User: What surface of the regulatory protein RecX, from Cytophagales, does this nanobody cover?

Target: MNARVRKKLIQVARGRASQLTFQNLIYEAELGLNLDNNYEKAQLTEVIDEISEEEHAEGRPLLSALVSTKGYKNQGDNFFRLCERLGYGNWRELKKNSEFLEEQRKACREFWQDRENFQTYL

Starting nanobody: EVQLVESGGRLVRTGGSLRLSCAASGSLSSFNTVGWFRQAPGKEREVVALIAIRAGRSWHADFVKGRFTISRDNAKNTVYLQMNSLKPEDTAVYYCAAYSLSLREYYWGQGTQVTVSS

Backbone model:
Amino acid sequence: MNARVRKKLIQVARGRASQLTFQNLIYEAELGLNLDNNYEKAQLTEVIDEISEEEHAEGRPLLSALVSTKGYKNQGDNFFRLCERLGYGNWRELKKNSEFLEEQRKACREFWQDRENFQTYL
Amino acid sequence: EVQLVESGGRLVRTGGSLRLSCAASGSLSSFNTVGWFRQAPGKEREVVALIAIRAGRSWHADFVKGRFTISRDNAKNTVYLQMNSLKPEDTAVYYCAAYSLSLREYYWGQGTQVTVSS
Repeated sequence: MNARVRKKLIQVARGRASQLTFQNLIYEAELGLNLDNNYEKAQLTEVIDEISEEEHAEGRPLLSALVSTKGYKNQGDNFFRLCERLGYGNWRELKKNSEFLEEQRKACREFWQDRENFQTYL
Repeated sequence: EVQLVESGGRLVRTGGSLRLSCAASGSLSSFNTVGWFRQAPGKEREVVALIAIRAGRSWHADFVKGRFTISRDNAKNTVYLQMNSLKPEDTAVYYCAAYSLSLREYYWGQGTQVTVSS
């Protein structure tokens, strides 16, 4: 699991921004990935999926919900496909539910803005 | 190999209560998270509630919030779903499933039928 990316997503959950773009994530976490390269886009997806899988295993919210894929073709489904693998339901139905993604983002914000949670689980 | 066996599904009246049980053949501590899921006829399977086995932290879907409660009894190696204020739309096959982070997959039970009559 990439600890630098995880820390950035936790910072987003505690801050004013509602989400973090792929490009900003790469820059702020010093990933050095080229988003014009399909293989490197897939590497970024695996990085954020691993973080959410490890959070799910501990009963914590899915931090990758805070990543925006706007502007990257065929990347808008990634979070919902992850959620399907984690048992939340069919990914197409999850995407059609206009509240599902925001509910996951809200869960992240509520969890990580709690001072005791932040101090215990960072 | 760990097997999950659900029990407790039956016919109940609207407004009634029911408790489902999920017993594991091996230690539940070998899993990270256990959940209750349901599938109504003609519908996709959906998550009802999840519980992290070690931490005890639970999550409930909005459509059951305040009515259903997931819990665990580590000594009995069992996870429960307490279902209160049941409605006809809660009619479904209920599945217990356990998530393993090391294998990155859920293991599923066979399901137990819950039917809520008007």

Reply: It covers an acidic helical stretch of the target from Glu46 to Glu58, the adjoining Gly59, and a segment running from Arg85 into a loop as far as Asn90, with Glu103 and Tyr121 nearby. All structures and binding outcomes here are computed, not measured. Residues are numbered sequentially along each chain, without an antibody numbering scheme. Each mutant is made from and compared with the template, the best nanobody so far.

User: Would the mutant with serine in place of Asn32 bind less well than the starting nanobody?

Reply: No, it is predicted to bind better, and becomes the template. Either CDR1 side chain rests against target Ala57. Elsewhere, binder Tyr99 and Leu101 lose contact with target His56 and Glu54 respectively, so the contacts don't explain the gain.

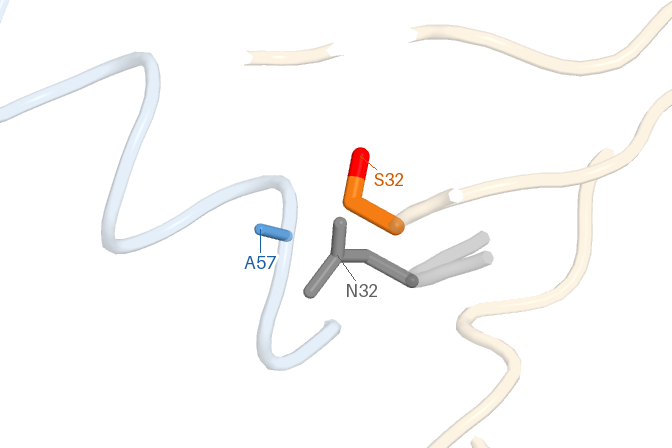
Serine (new, orange) in place of Asn32 (old, gray), beside target Ala57 (blue). Throughout, dashed lines are the polar contacts of just the one model drawn; the description keeps to bonds found in a majority of the models.

User: Is valine in place of Trp59, with glycine in place of Arg104, harmful or helpful to the complex?

Reply: Very harmful, by prediction, with no reliable binding pose. In the template, CDR2's Trp59 lies against target Tyr88, while CDR3's Arg104 forms salt bridges with target Glu46 and Glu53. Losing either the aromatic surface or the charge could be responsible.

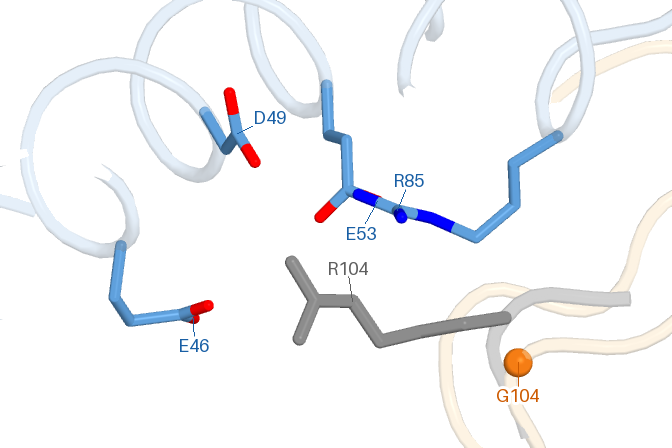
Glycine in place of Arg104, overlaid on the template's pose, with target Glu46, Asp49, Glu53 and Arg85.

User: Characterise the binding outcome of asparagine in place of Ala55.

Reply: Predicted binding is impaired. This CDR2 alanine only grazes target Glu58, and asparagine adds a hydrogen bond to it. However, binder Arg57 and Tyr106 lose their packing against target Gly59 and Gly87 respectively, which may outweigh the new bond.

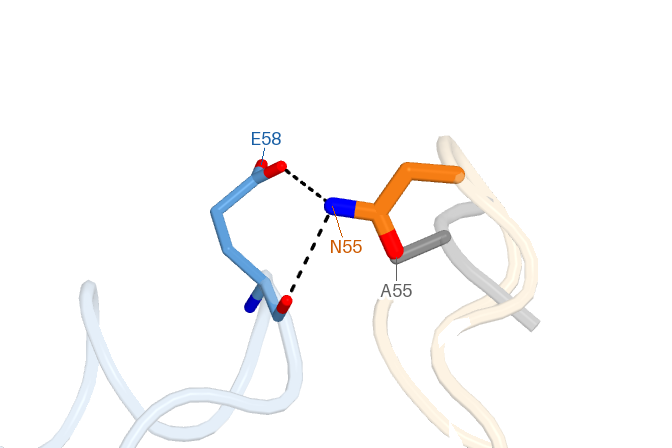
Asparagine in place of Ala55, beside target Glu58.

User: Would leucine in place of Tyr106 weaken binding relative to the template?

Reply: No, the mutant is expected to bind about as well, and the template stays. The CDR3 tyrosine packs against target Leu86 and Gly87 and hydrogen-bonds to the Leu86 backbone. Leucine merely brushes that segment, suggesting the bond is dispensable.

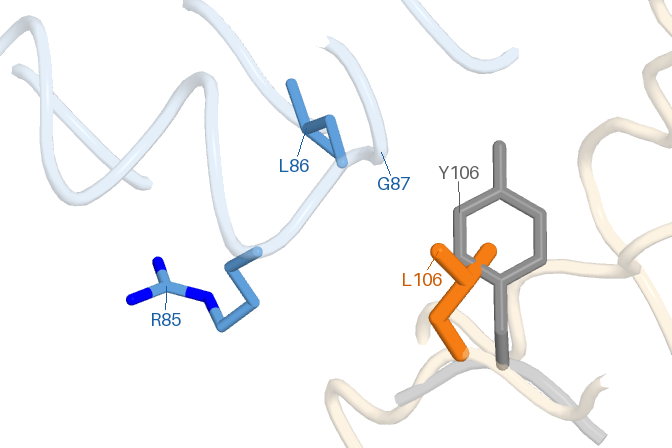
Leucine in place of Tyr106, with target Arg85, Leu86 and Gly87.

User: Is glycine in place of Tyr99 harmful or helpful?

Reply: Severely harmful in the prediction, leaving no dependable pose. This CDR3 tyrosine hydrogen-bonds to target Glu53 and leans on target Arg85 and Leu86. Glycine probably leaves a gap between those two stretches, and may also loosen the binder's loop.

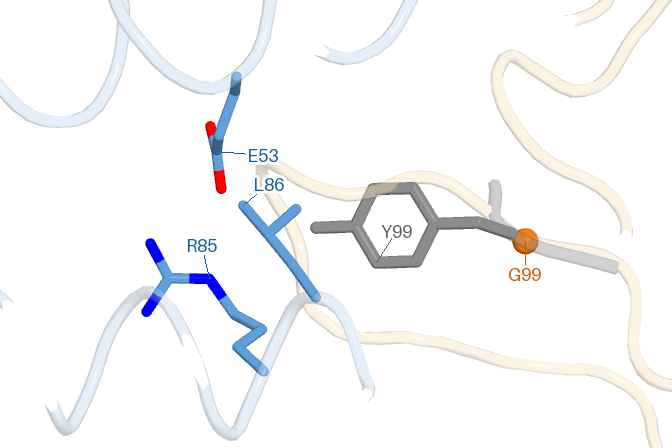
Glycine in place of Tyr99, overlaid on the template's pose, with target Glu53, Arg85 and Leu86.

User: Characterise the outcome of asparagine in place of Arg104.

Reply: Modelled binding is greatly impaired, and the pose is uncertain. Asparagine is shorter and neutral, so it cannot reproduce the salt bridges to target Glu46 and Glu53. As the only substitution, it suggests that this pairing matters despite the like charge of target Arg85 close by.

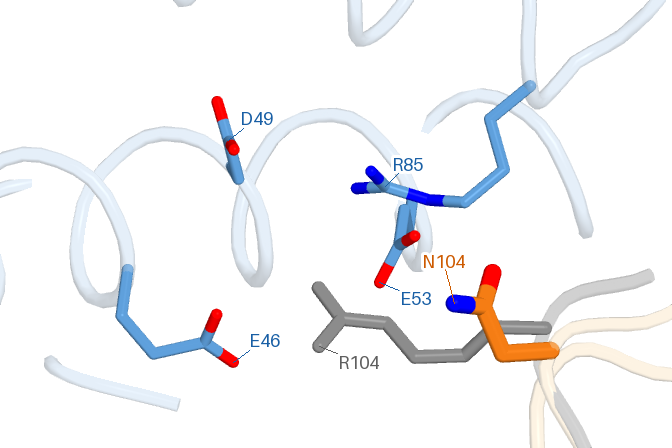
Asparagine in place of Arg104, overlaid on the template's pose, with target Glu46, Asp49, Glu53 and Arg85.

User: Would a mutant with asparagine in place of Ser32 and leucine in place of Tyr106 bind less well?

Reply: Yes, less well, as computed. Asn32 still meets target Ala57, and Leu106 touches target Leu86 without the backbone bond. The result fits the earlier preference for serine and the neutral effect of leucine alone, though the contacts don't show why.

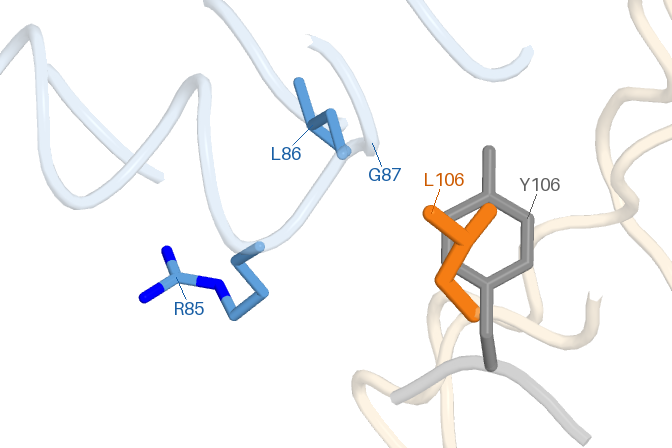
Leucine in place of Tyr106, near target Arg85, Leu86 and Gly87.

User: Is asparagine in place of both Thr33 and Arg104 harmful or helpful?

Reply: Predicted to be very harmful, with no trustworthy pose. CDR1's Thr33 sits against target His56 in the template. The substitution at 104 is already very damaging alone, so the effect at 33 cannot be read separately.

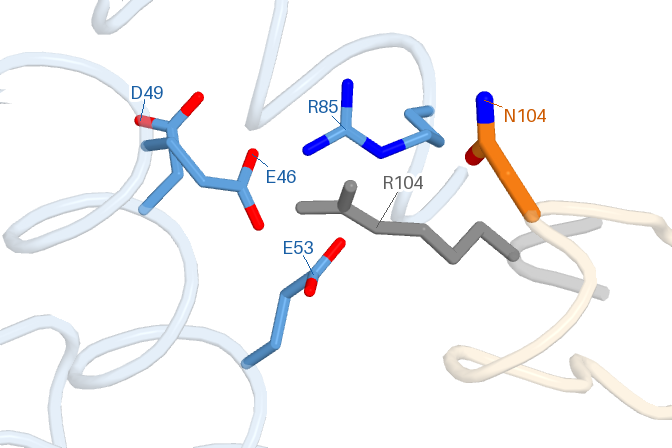
Asparagine in place of Arg104, set on the template's pose, with target Glu46, Asp49, Glu53 and Arg85.

User: Characterise the outcome of asparagine in place of both Tyr99 and Arg104.

Reply: Computed binding is far poorer, and no clear pose emerges. Small amides probably replace neither the ring lying against target Arg85 and Leu86 nor the charge reaching target Glu46 and Glu53.

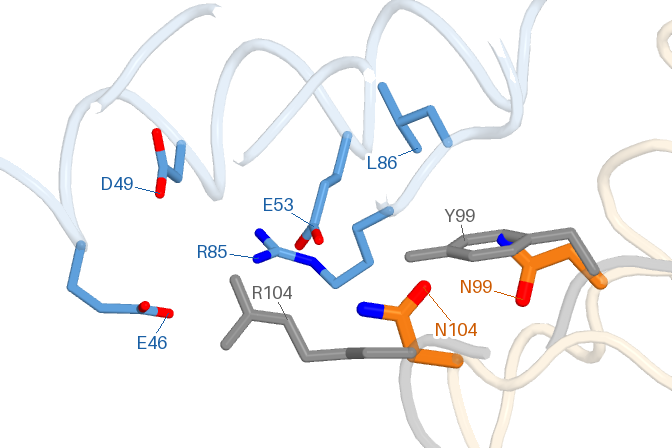
Asparagines in place of Tyr99 and Arg104, overlaid on the template's pose, with target Glu46, Asp49, Glu53, Arg85 and Leu86.

User: Would aspartate in place of Ser32, with valine in place of Thr33, weaken binding?

Reply: Yes, greatly, according to the prediction, which cannot place the mutant reliably. The template's residues contact target Ala57 and His56 respectively. Aspartate brings negative charge toward an acidic helix, while valine removes a hydroxyl; either might be the cause.

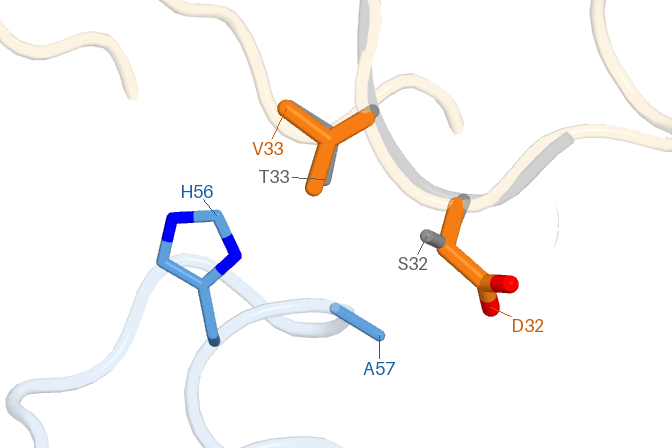
Aspartate in place of Ser32 and valine in place of Thr33, overlaid on the template's pose, with target His56 and Ala57.

User: Is glutamate in place of Leu50 harmful or helpful?

Reply: Strongly harmful, as modelled, with no settled pose. This CDR2 leucine packs against target Tyr88. Putting a carboxylate into that hydrophobic contact probably strips it of water without offering a compensating charge.

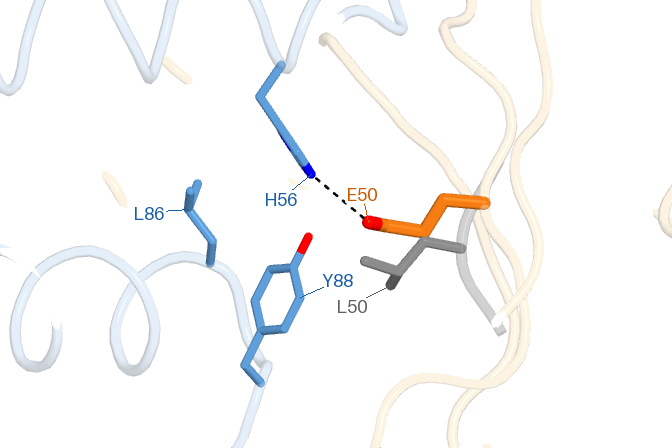
Glutamate in place of Leu50, with target His56, Leu86 and Tyr88.

User: Characterise the outcome of glutamate in place of Ala52 with threonine in place of Arg104.

Reply: Binding is expected to be heavily impaired, and the pose is unresolved. CDR2's Ala52 rests against target Glu58, where another glutamate could be crowded and repelled. Threonine also gives up the arginine's salt bridges, so the blame cannot be divided.

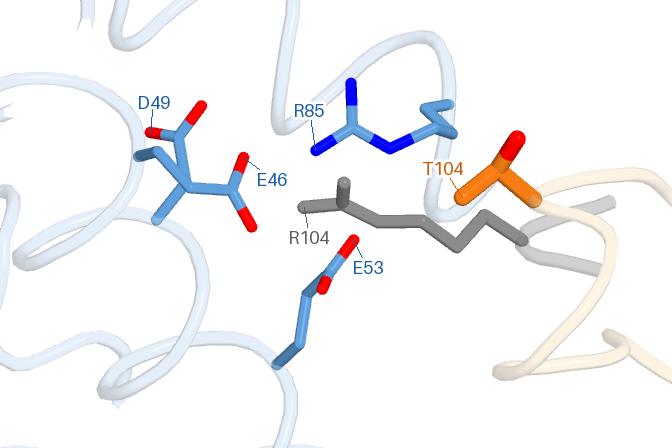
Threonine in place of Arg104, overlaid on the template's pose, with target Glu46, Asp49, Glu53 and Arg85.

User: Would a mutant with asparagine in place of Ala55 and methionine in place of Tyr106 bind less well?

Reply: No, it is predicted to bind better, and both substitutions enter the template. Where alanine made slight contact, Asn55 hydrogen-bonds to both the side chain and backbone of target Glu58. Met106 keeps the packing against target Leu86 without tyrosine's backbone bond. Since Asn55 alone is unfavorable, flexible methionine may help it settle, but no mutant tests methionine alone.

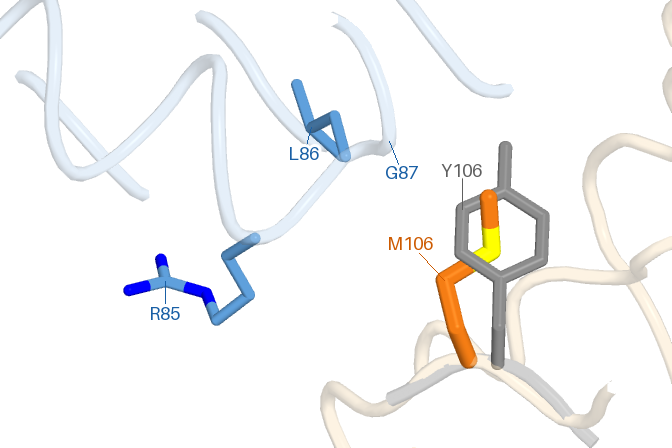
Methionine in place of Tyr106, with target Arg85, Leu86 and Gly87.

User: Is asparagine in place of Ser32, with isoleucine in place of Arg57, harmful or helpful?

Reply: Helpful in the prediction, and this mutant becomes the template. Position 32 still touches target Ala57. In CDR2, Ile57 gives up arginine's hydrogen bonds to target Tyr121 and the Glu58 backbone, but packs against Gly59 and Tyr121 and removes a positive charge near target Arg60. Binder Trp59 and Asp62 gain contacts with target Glu103, as does binder Glu44 with target Glu93. Less repulsion and better packing are plausible reasons, though isoleucine is not tested alone.

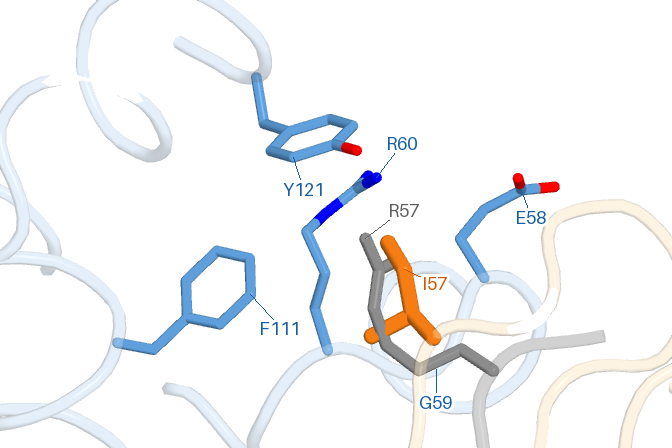
Isoleucine in place of Arg57, with target Glu58, Gly59, Arg60, Phe111 and Tyr121.

User: Characterise the outcome of glycine in place of Asn55 with arginine in place of Ile57.

Reply: Predicted binding is sharply impaired, without a credible pose. Glycine removes the amide that bonds to target Glu58, and arginine returns positive charge to the neighborhood of target Arg60. Both may contribute.

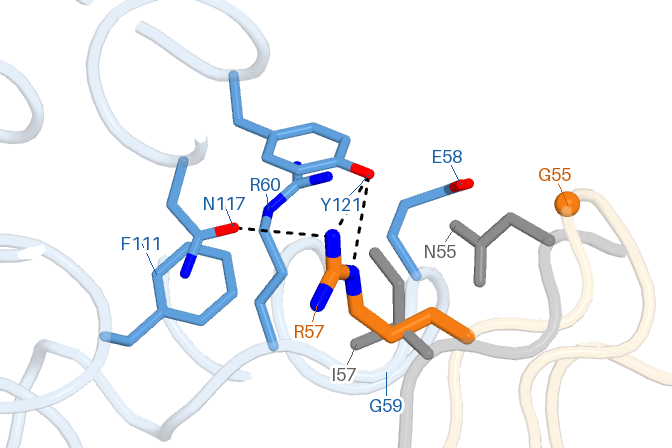
Glycine in place of Asn55 and arginine in place of Ile57, with target Glu58, Gly59, Arg60, Phe111, Asn117 and Tyr121.

User: Would phenylalanine in place of Asn32, with asparagine in place of Trp59, weaken binding?

Reply: Yes, modelled binding is far weaker, and the placement is doubtful. Phenylalanine may be too bulky beside target Ala57, while asparagine lacks the broad ring that now lies against target Glu103. The two effects cannot be separated.

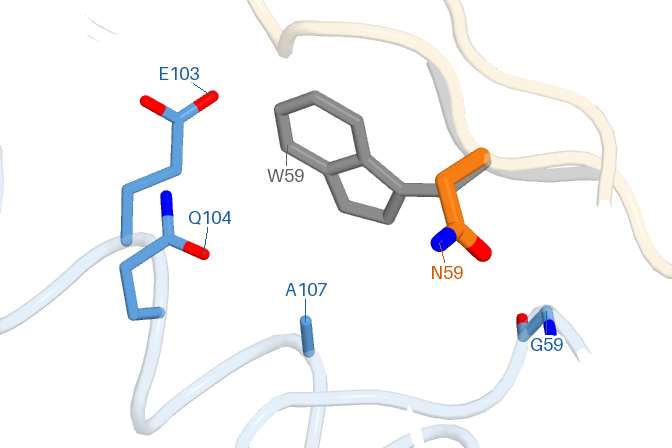
Asparagine in place of Trp59, overlaid on the template's pose, with target Gly59, Glu103, Gln104 and Ala107.

User: Is lysine in place of Arg104 harmful or helpful?

Reply: Neither; it is predicted to be roughly neutral, and the template keeps arginine. Lysine retains the salt bridge to target Glu53 but loses the one to Glu46. A long, positive side chain reaching Glu53 therefore seems sufficient.

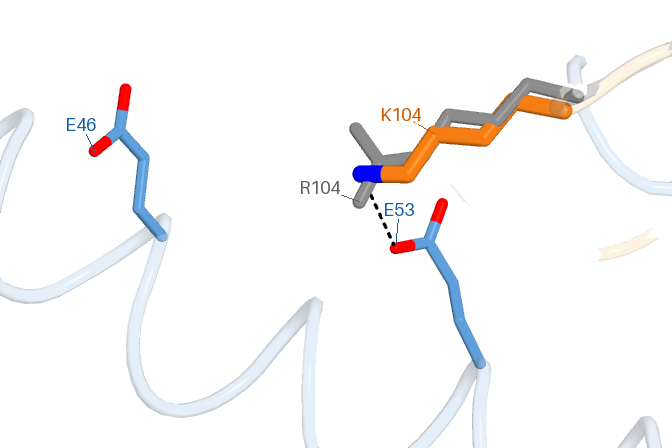
Lysine in place of Arg104, with target Glu46 and Glu53.

User: Characterise the outcome of aspartate in place of Asn55 with serine in place of Arg104.

Reply: Computed binding is greatly impaired, with no convincing pose. Aspartate sets a negative charge where the amide bonded to target Glu58, and serine cannot form salt bridges with target Glu46 and Glu53. Each plausibly suits this acidic surface poorly.

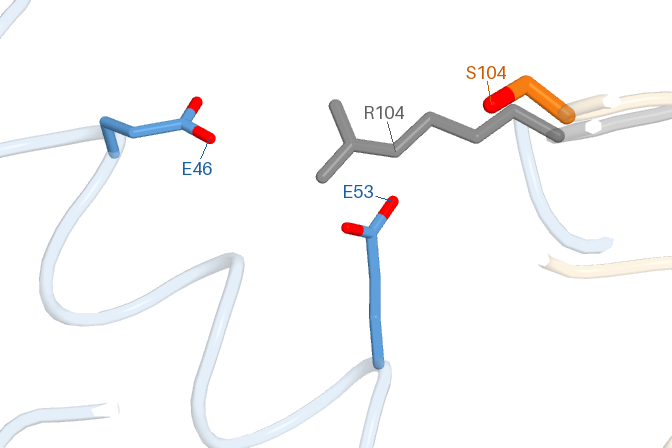
Serine in place of Arg104, overlaid on the template's pose, with target Glu46 and Glu53.

User: Would a mutant with tyrosine in place of both Trp59 and Arg104 bind less well?

Reply: Yes, far less well by prediction, and its pose is unreliable. Tyrosine offers target Glu103 a smaller ring than tryptophan, and offers target Glu46 and Glu53 no positive charge. The lost charge could account for the result, so whether position 59 tolerates tyrosine remains open.

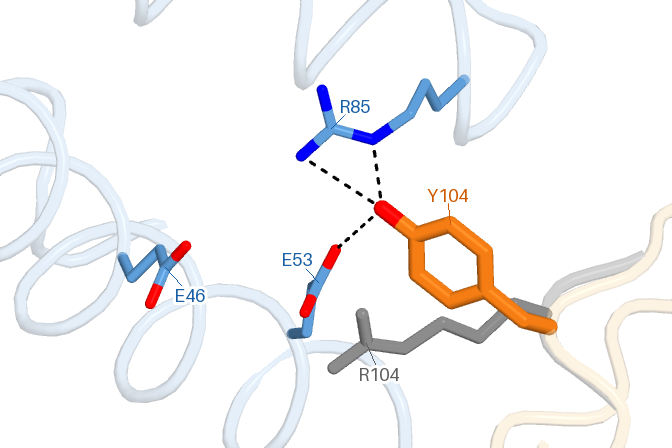
Tyrosine in place of Arg104, with target Glu46, Glu53 and Arg85.

User: Which design ranks best overall?

Reply: The one with asparagine in place of Ala55, isoleucine in place of Arg57 and methionine in place of Tyr106, with position 32 back at its starting asparagine. It is predicted to bind far better than the starting nanobody, and its interface is modelled with confidence.

Its sequence: EVQLVESGGRLVRTGGSLRLSCAASGSLSSFNTVGWFRQAPGKEREVVALIAIRNGISWHADFVKGRFTISRDNAKNTVYLQMNSLKPEDTAVYYCAAYSLSLREMYWGQGTQVTVSS

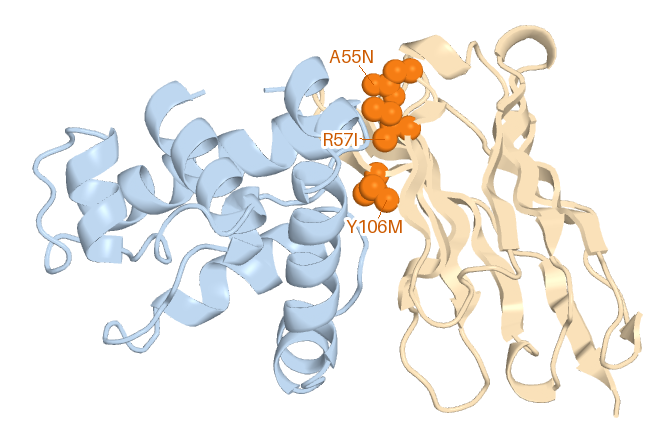
The whole final complex, with the target pale blue, the binder pale orange and side chains that differ from the start as orange spheres.

User: What does this target want from a binder?

Reply: The predictions favor a long, positive side chain, arginine or lysine, at binder position 104 to meet target Glu53. They also favor tyrosine at 99 against target Leu86 and hydrophobic leucine at 50, although few alternatives are tested. These preferences have support from single substitutions.

On the evidence of combined substitutions, they favor a neutral amide at 55 bonding to target Glu58, together with methionine at 106 against target Leu86, and nonpolar isoleucine at 57 against target Gly59 and Tyr121. Binder Thr33, Ala52 and Trp59 seem worth keeping, though none is varied alone.

They argue against removing the charge at 104, stripping the ring from 99, or adding carboxylates beside target Tyr88 and, less certainly, the acidic helix. An added hydrogen bond does not guarantee better predicted binding, since Asn55 is unfavorable alone yet belongs to the best combination.